# Shaping a helical minibinder against a sulfur carrier protein

How could a pair of helices grip a surface where greasy side chains lay among exposed backbone groups? That was the problem posed by this site on the bacterial molybdopterin synthase sulfur carrier subunit. Its strands and loops offered tryptophans, methionines and valines to bury, beside polar groups that would have to give up water.

The target sequence: MNRVIIELWLWLGNELQGDFESPSLMRSFREEKIEEGTNIRQLLDLLARRYPPLARVVFDLEAQRLHPYVVLNYNGSVISPYVVYDQVLQDGDKITVLPMYMGG

The starting binder, 63 residues long: MDEKEKELIKFLKRILRSFRRYYKKNGKPPTKEEKQEFFELLLKLIKENGYDPDGIIELVFHD

A model of the two together, with the target as the first chain:
């Protein structure tokens, strides 16, 4: 089992009570245990199925991709609009989901 | 400045606009704690991409 950190800057602190730690309304995080070989898409799918607010705001379960108004930062690197969903997660990895204004 | 640095500044400006837009839509200013957390997020992203935050942070907030 690998451990990954999921951090959300999406103002979900009131909606994710109990399972996420939310230092403020804006920021929520959780340590998730995953099987070896789990990739980013599989992790997002698992989280969206477990937490309905994440299906609404983060990951479109039907389209199997991020909603267009968020971006994913993998271990601090700036990820282009093309998320590398097939990236296999390693123990200690951090996924940060940030709001992205698309009206530009 | 190099191309990667320009793209980082552009990315951070979009994140900043998203932060400001949230509070404008809700008619409520961010708390001091929320502003500090967000500022620290920006600094961390700059550092993690290999840049000195001092100069870049000013460019992110400049119109």

All structures and outcomes here were computed, and none was measured in an experiment. Each round applied its substitutions to the running best.

## Round 1: p.Ser18Phe

With p.Ser18Phe, in the binder's first helix, predicted affinity decreased. Serine had hydrogen-bonded to the backbone of target Pro99 and Tyr101. Phenylalanine lay against target Trp11 and Pro99 but made neither bond, and was perhaps too bulky here. The starting design stayed.

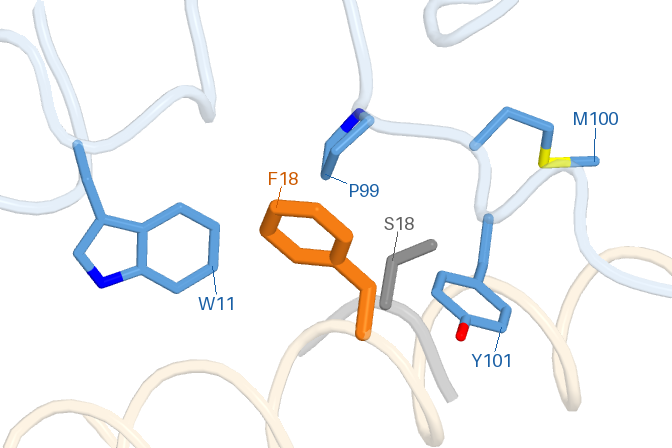
Here is p.Ser18Phe, old side chain gray and new orange, with target Trp11, Pro99, Met100 and Tyr101 in blue. Dashes in these pictures mark polar contacts in a single prediction; the description keeps to bonds found in a majority of the models.

## Round 2: p.Leu41Ala/p.Asn49Tyr

Predicted affinity decreased sharply with p.Leu41Ala/p.Asn49Tyr, both in the second helix. Leucine had rested on target Trp9 and Leu98, while asparagine had hydrogen-bonded to the backbone of target Gly76. The variant could not be placed reliably, so its contacts remained unknown, and it was dropped.

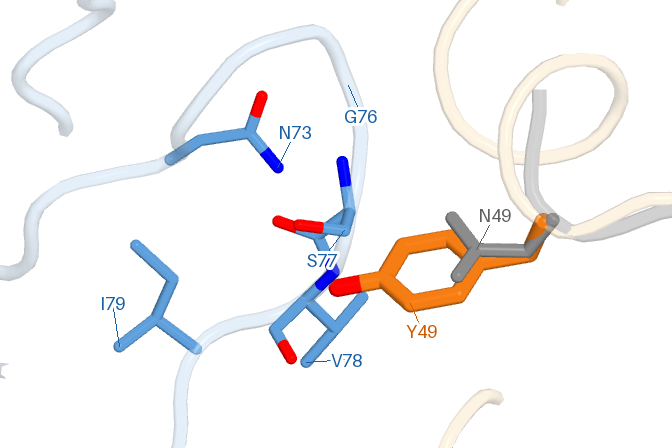
The p.Asn49Tyr substitution is overlaid on the earlier pose, near target Gly76, Ser77 and Val78.

## Round 3: p.Phe11Tyr/p.Leu41Tyr

The pair p.Phe11Tyr/p.Leu41Tyr brought a large decrease in predicted affinity. In the first helix, binder Phe11 had covered target Val71, Val78, Leu98 and Met100; tyrosine lost Leu98 and hydrogen-bonded to target Asn73. Binder Tyr41 kept leucine's partners and added target Thr96. These contacts did not explain so large a loss.

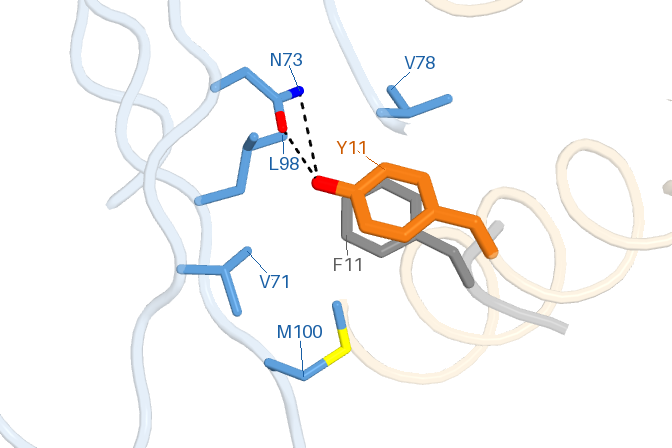
This view shows p.Phe11Tyr among target Val71, Asn73, Val78, Leu98 and Met100.

## Round 4: p.Phe11Gln/p.Tyr23Phe

Next came p.Phe11Gln/p.Tyr23Phe, and predicted affinity decreased. Glutamine traded the ring's hydrophobic partners for target Ile79. Binder Phe23 still touched target Trp11 but, lacking a hydroxyl, no longer hydrogen-bonded to it. Either loss could have mattered, and the starting design remained the running best.

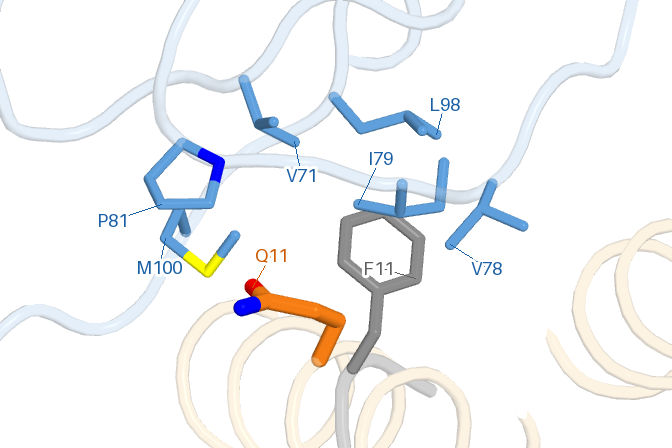
Target Val71, Val78, Ile79 and Met100 appear around p.Phe11Gln.

## Round 5: p.Arg17Lys/p.Ser18Ala

With p.Arg17Lys/p.Ser18Ala, predicted affinity increased. Lysine settled against target Tyr101, which arginine had only grazed. Alanine gave up serine's hydrogen bonds but nestled against target Pro99, Met100 and Tyr101, and binder Arg14 gained a backbone-to-backbone hydrogen bond with that tyrosine. A small nonpolar side chain may have seated the helix better, though neither substitution was tested alone. Both were carried forward.

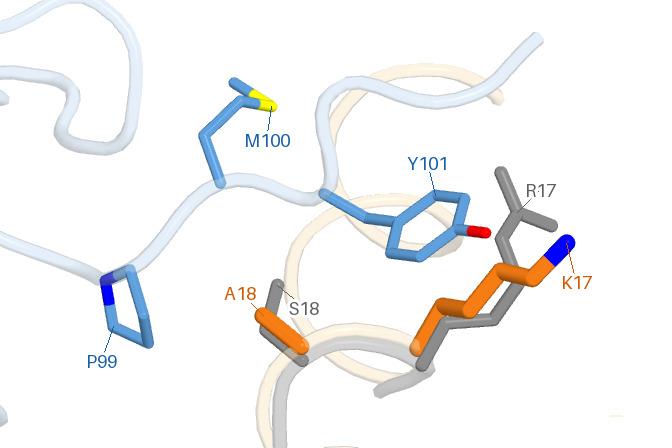
The pair p.Arg17Lys/p.Ser18Ala is drawn with target Pro99, Met100 and Tyr101.

## Round 6: p.Lys44Ala/p.Glu48Ser

Predicted affinity was essentially unchanged by p.Lys44Ala/p.Glu48Ser, in the second helix. Alanine removed a positive charge near target Lys94 and made no lasting contact, while serine touched target Gly76 as glutamate had. Neither original side chain seemed critical, and the running best stood.

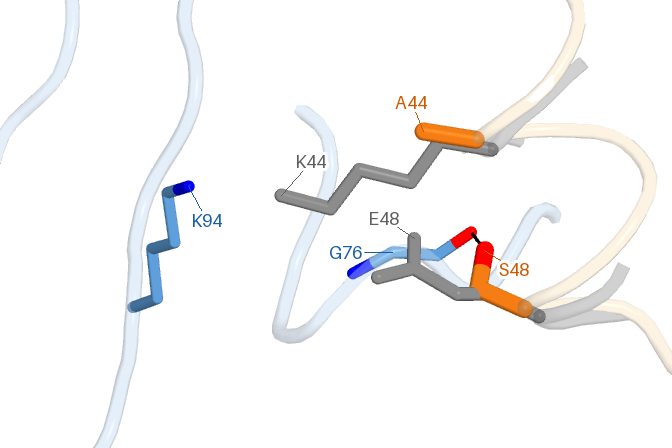
Target Gly76 and Lys94 accompany p.Lys44Ala/p.Glu48Ser.

## Round 7: p.Leu41Tyr/p.Leu45Lys

After p.Leu41Tyr/p.Leu45Lys, predicted affinity decreased steeply. Tyrosine still met target Trp9 and Leu98. Lysine, replacing a leucine that only brushed the target, hydrogen-bonded to target Asn73 and the Gly76 backbone, but binder Glu48 and Asn49 lost hold of that glycine. Both variants carrying Tyr41 had fared very poorly, suggesting, without proving, that a large polar ring fitted badly there.

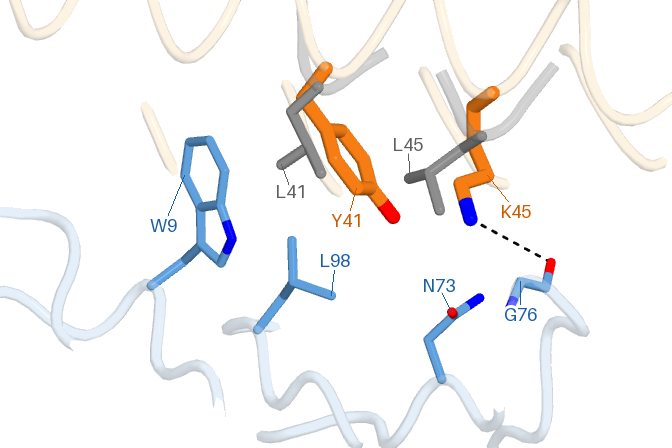
Here p.Leu41Tyr/p.Leu45Lys appears with target Trp9, Asn73, Gly76 and Leu98.

## Round 8: p.Phe11Ile

On its own, p.Phe11Ile increased predicted affinity. Phenylalanine had been touching target Val71 and Met100, whereas isoleucine met target Ile79. Meanwhile, binder Ile15 reached target Val71, and binder Leu45 reached target Ile79. The smaller, branched hydrocarbon plausibly let its neighbours close in on the strands. This became the running best.

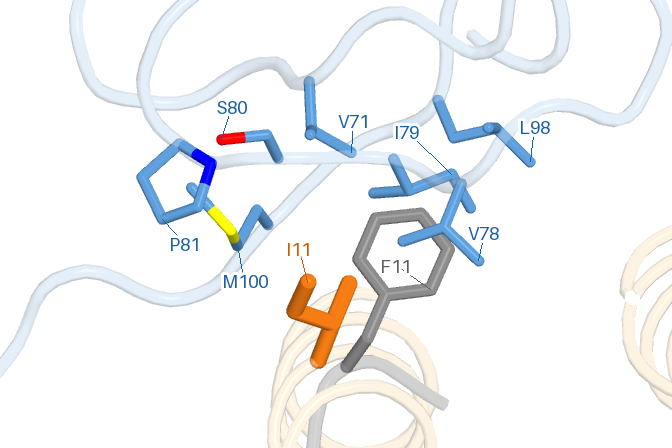
The p.Phe11Ile substitution is shown with target Val71, Val78, Ile79 and Met100.

## Round 9: p.Glu37Asn/p.Asn49Thr

The substitutions p.Glu37Asn/p.Asn49Thr greatly decreased predicted affinity. Binder Glu37 had lain against target Trp9 and Met26 and hydrogen-bonded to target Ser24. Binder Asn49 had bonded to the backbone of target Gly76 and Val78. The shorter replacements may have fallen short of these partners, but no trustworthy pose emerged to check that idea.

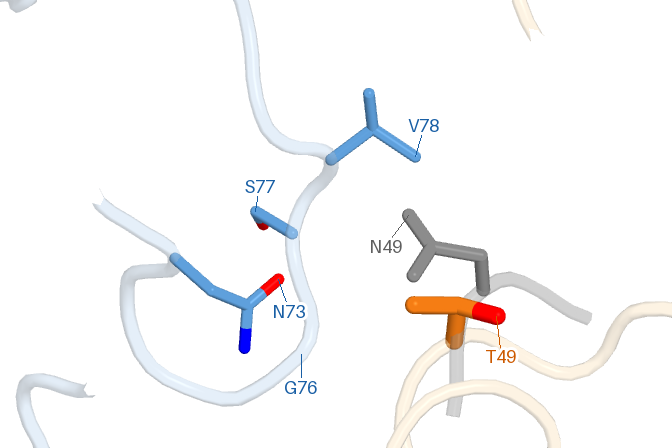
Superimposed on the earlier pose, p.Asn49Thr appears beside target Asn73, Gly76, Ser77 and Val78.

## Round 10: p.Ile11Met/p.Tyr22Phe

Predicted affinity decreased with p.Ile11Met/p.Tyr22Phe. Methionine left target Ile79 for Val71, Val78 and Met100, resembling the original phenylalanine. Binder Leu45 also lost target Ile79, and binder Asn49 lost its bond to target Val78. Binder Phe22 stayed on target Trp11 as tyrosine had, though its missing hydroxyl could also have mattered. Neither substitution was kept.

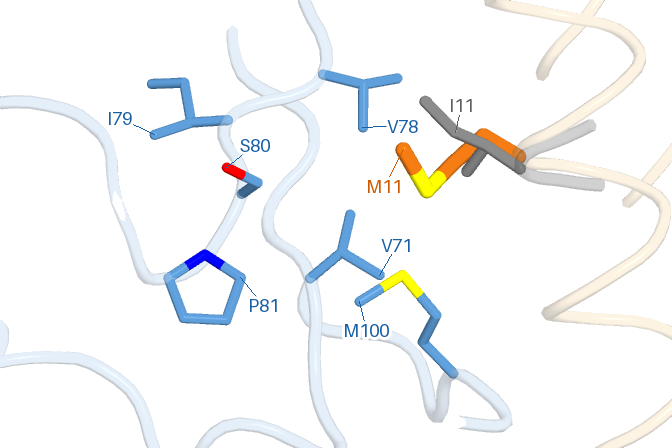
Target Val71, Val78, Ile79 and Met100 frame p.Ile11Met.

## Round 11: p.Arg14Trp/p.Asn49Gln

The pair p.Arg14Trp/p.Asn49Gln increased predicted affinity. Arginine had leaned on target Met100; tryptophan spread across Met100, Tyr101 and Met102 while preserving the backbone hydrogen bond. Glutamine kept the bond to target Gly76 and exchanged the Val78 backbone for that of Ser77. New hydrogen bonds also joined binder Arg21 to target Tyr101 and binder Glu48 to target Asn73.

A broad indole probably suited the methionine-rich loop, and an amide the exposed backbone, but their contributions could not be separated. Both entered the running best.

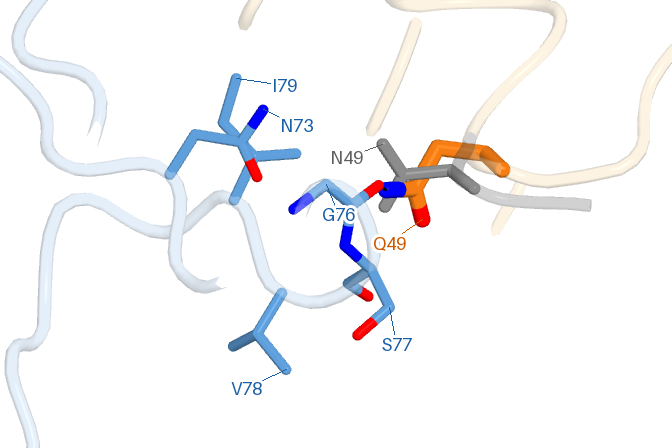
This view places p.Asn49Gln beside target Asn73, Gly76, Ser77 and Val78.

## Round 12: p.Ile11Tyr/p.Leu41Met

A decrease in predicted affinity followed p.Ile11Tyr/p.Leu41Met. Tyrosine retained target Ile79 and added Pro81 and Met100, while methionine kept leucine's partners, target Trp9 and Leu98. The contacts alone offered no explanation; shape or flexibility may have mattered more than reach.

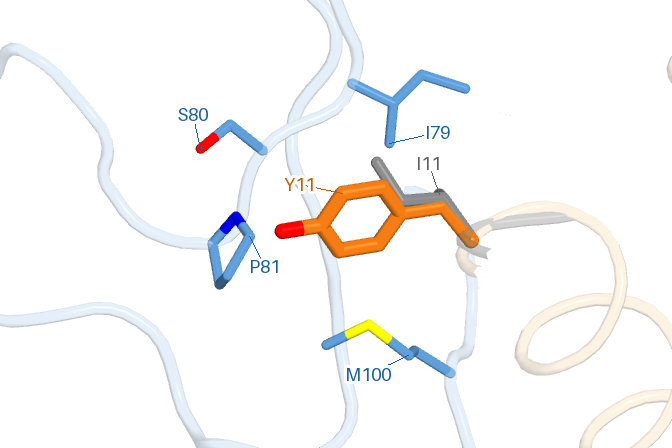
Here is p.Ile11Tyr with target Ile79, Ser80, Pro81 and Met100.

## Round 13: p.Arg21Leu/p.Lys44Arg

With p.Arg21Leu/p.Lys44Arg, predicted affinity held about steady. Leucine stayed against target Tyr101 without arginine's hydrogen bond. Binder Arg44 formed a salt bridge with target Glu7 but sat near the target's positive Arg27 and Lys94. Gains and losses may have cancelled, and the pair was not adopted.

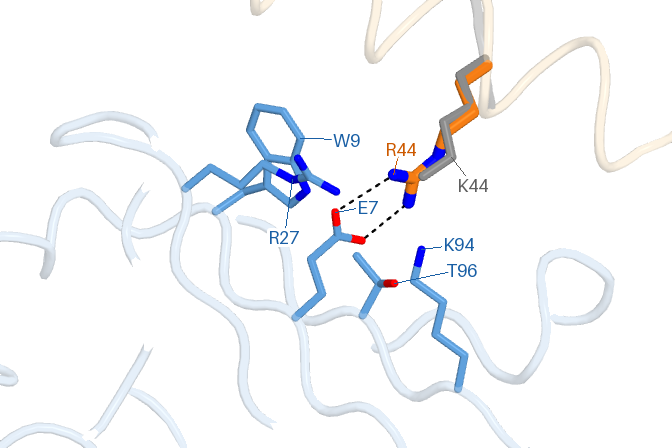
Target Glu7, Arg27 and Lys94 are drawn around p.Lys44Arg.

## Round 14: p.Arg21Asn/p.Ile46Ser

Predicted affinity decreased markedly with p.Arg21Asn/p.Ile46Ser. Asparagine touched target Tyr101 but lost the hydrogen bond, as leucine had. Binder position 46 had no stable contact with the target before or after. Serine there may have weakened the binder's own hydrophobic packing, an inference that the interface contacts could not confirm.

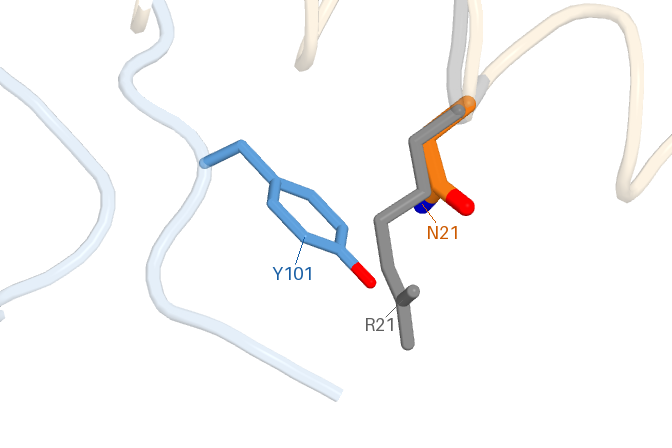
The p.Arg21Asn substitution appears beside target Tyr101.

## Round 15: p.Glu34Asp/p.Glu48Gln

The second-helix pair p.Glu34Asp/p.Glu48Gln decreased predicted affinity. Binder position 34 went from skimming target Leu25 to skimming Met26, and glutamine preserved glutamate's contacts with target Asn73 and Gly76. Binder Phe38 lost target Met26, while binder Glu37 gained a salt bridge with target Arg27. These mixed shifts gave no clear cause.

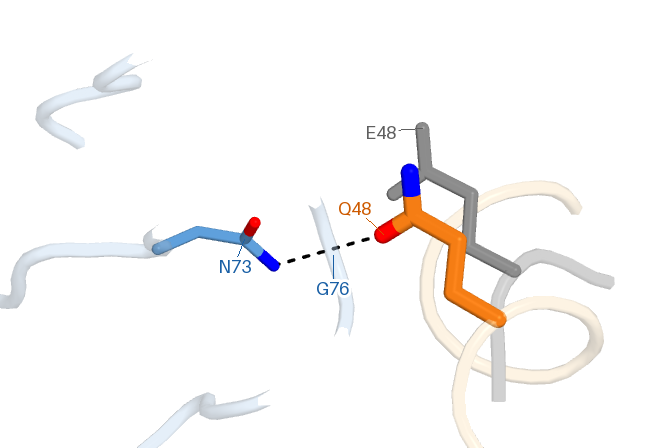
Target Asn73 and Gly76 are shown with p.Glu48Gln.

## Round 16: p.Phe38Trp

On its own, p.Phe38Trp produced a large decrease in predicted affinity. Phenylalanine had rested on target Met26, whereas tryptophan only grazed it and target Trp9. The larger ring apparently could not settle into the same space, so phenylalanine stayed.

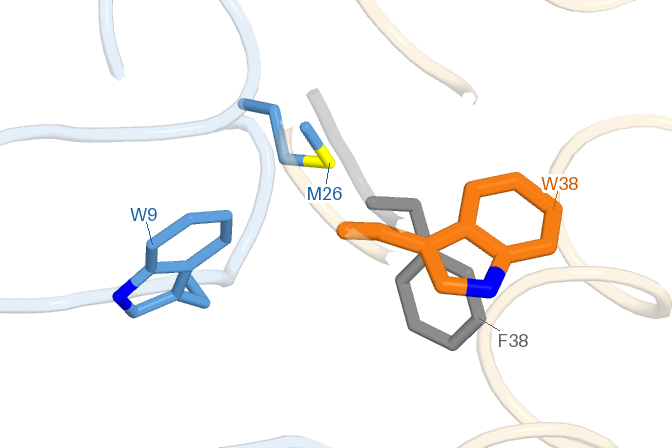
Here p.Phe38Trp is drawn with target Trp9 and Met26.

## The design carrying p.Phe11Ile/p.Arg14Trp/p.Arg17Lys/p.Ser18Ala/p.Asn49Gln

The overall best came from round 11. Its predicted affinity was far above that of the starting design, and its interface was modelled with confidence.

Its sequence: MDEKEKELIKILKWILKAFRRYYKKNGKPPTKEEKQEFFELLLKLIKEQGYDPDGIIELVFHD

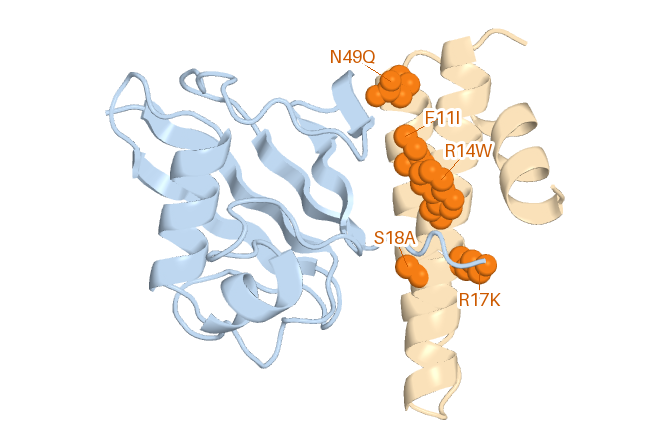
The whole complex shows the target in pale blue and the binder in pale orange, with substituted side chains as orange spheres.

## What this target wanted

Along the binder's first helix, the predictions favored a branched hydrophobic residue, Ile11, against target Ile79, the only gain traced to a single substitution. Against the target stretch from Pro99 to Gly103, they favored a broad aromatic at binder position 14, lysine at 17 and a small residue at 18. Binder Tyr22 and Tyr23 covered target Trp11.

Along the second helix, they favored keeping binder Glu37, Phe38 and Leu41 over the patch formed by target Trp9, Ser24, Met26 and Leu98, with an amide at binder position 49 to meet the backbone around target Gly76. Binder position 44 appeared tolerant.

The clearest things to avoid were phenylalanine at binder position 18 and tryptophan at 38. Paired substitutions also argued, less directly, against tyrosine at 11 or 41 and against making Ile46 polar. In these predictions, touching more of the target was not enough: each side chain also seemed to need the right size and shape for its place.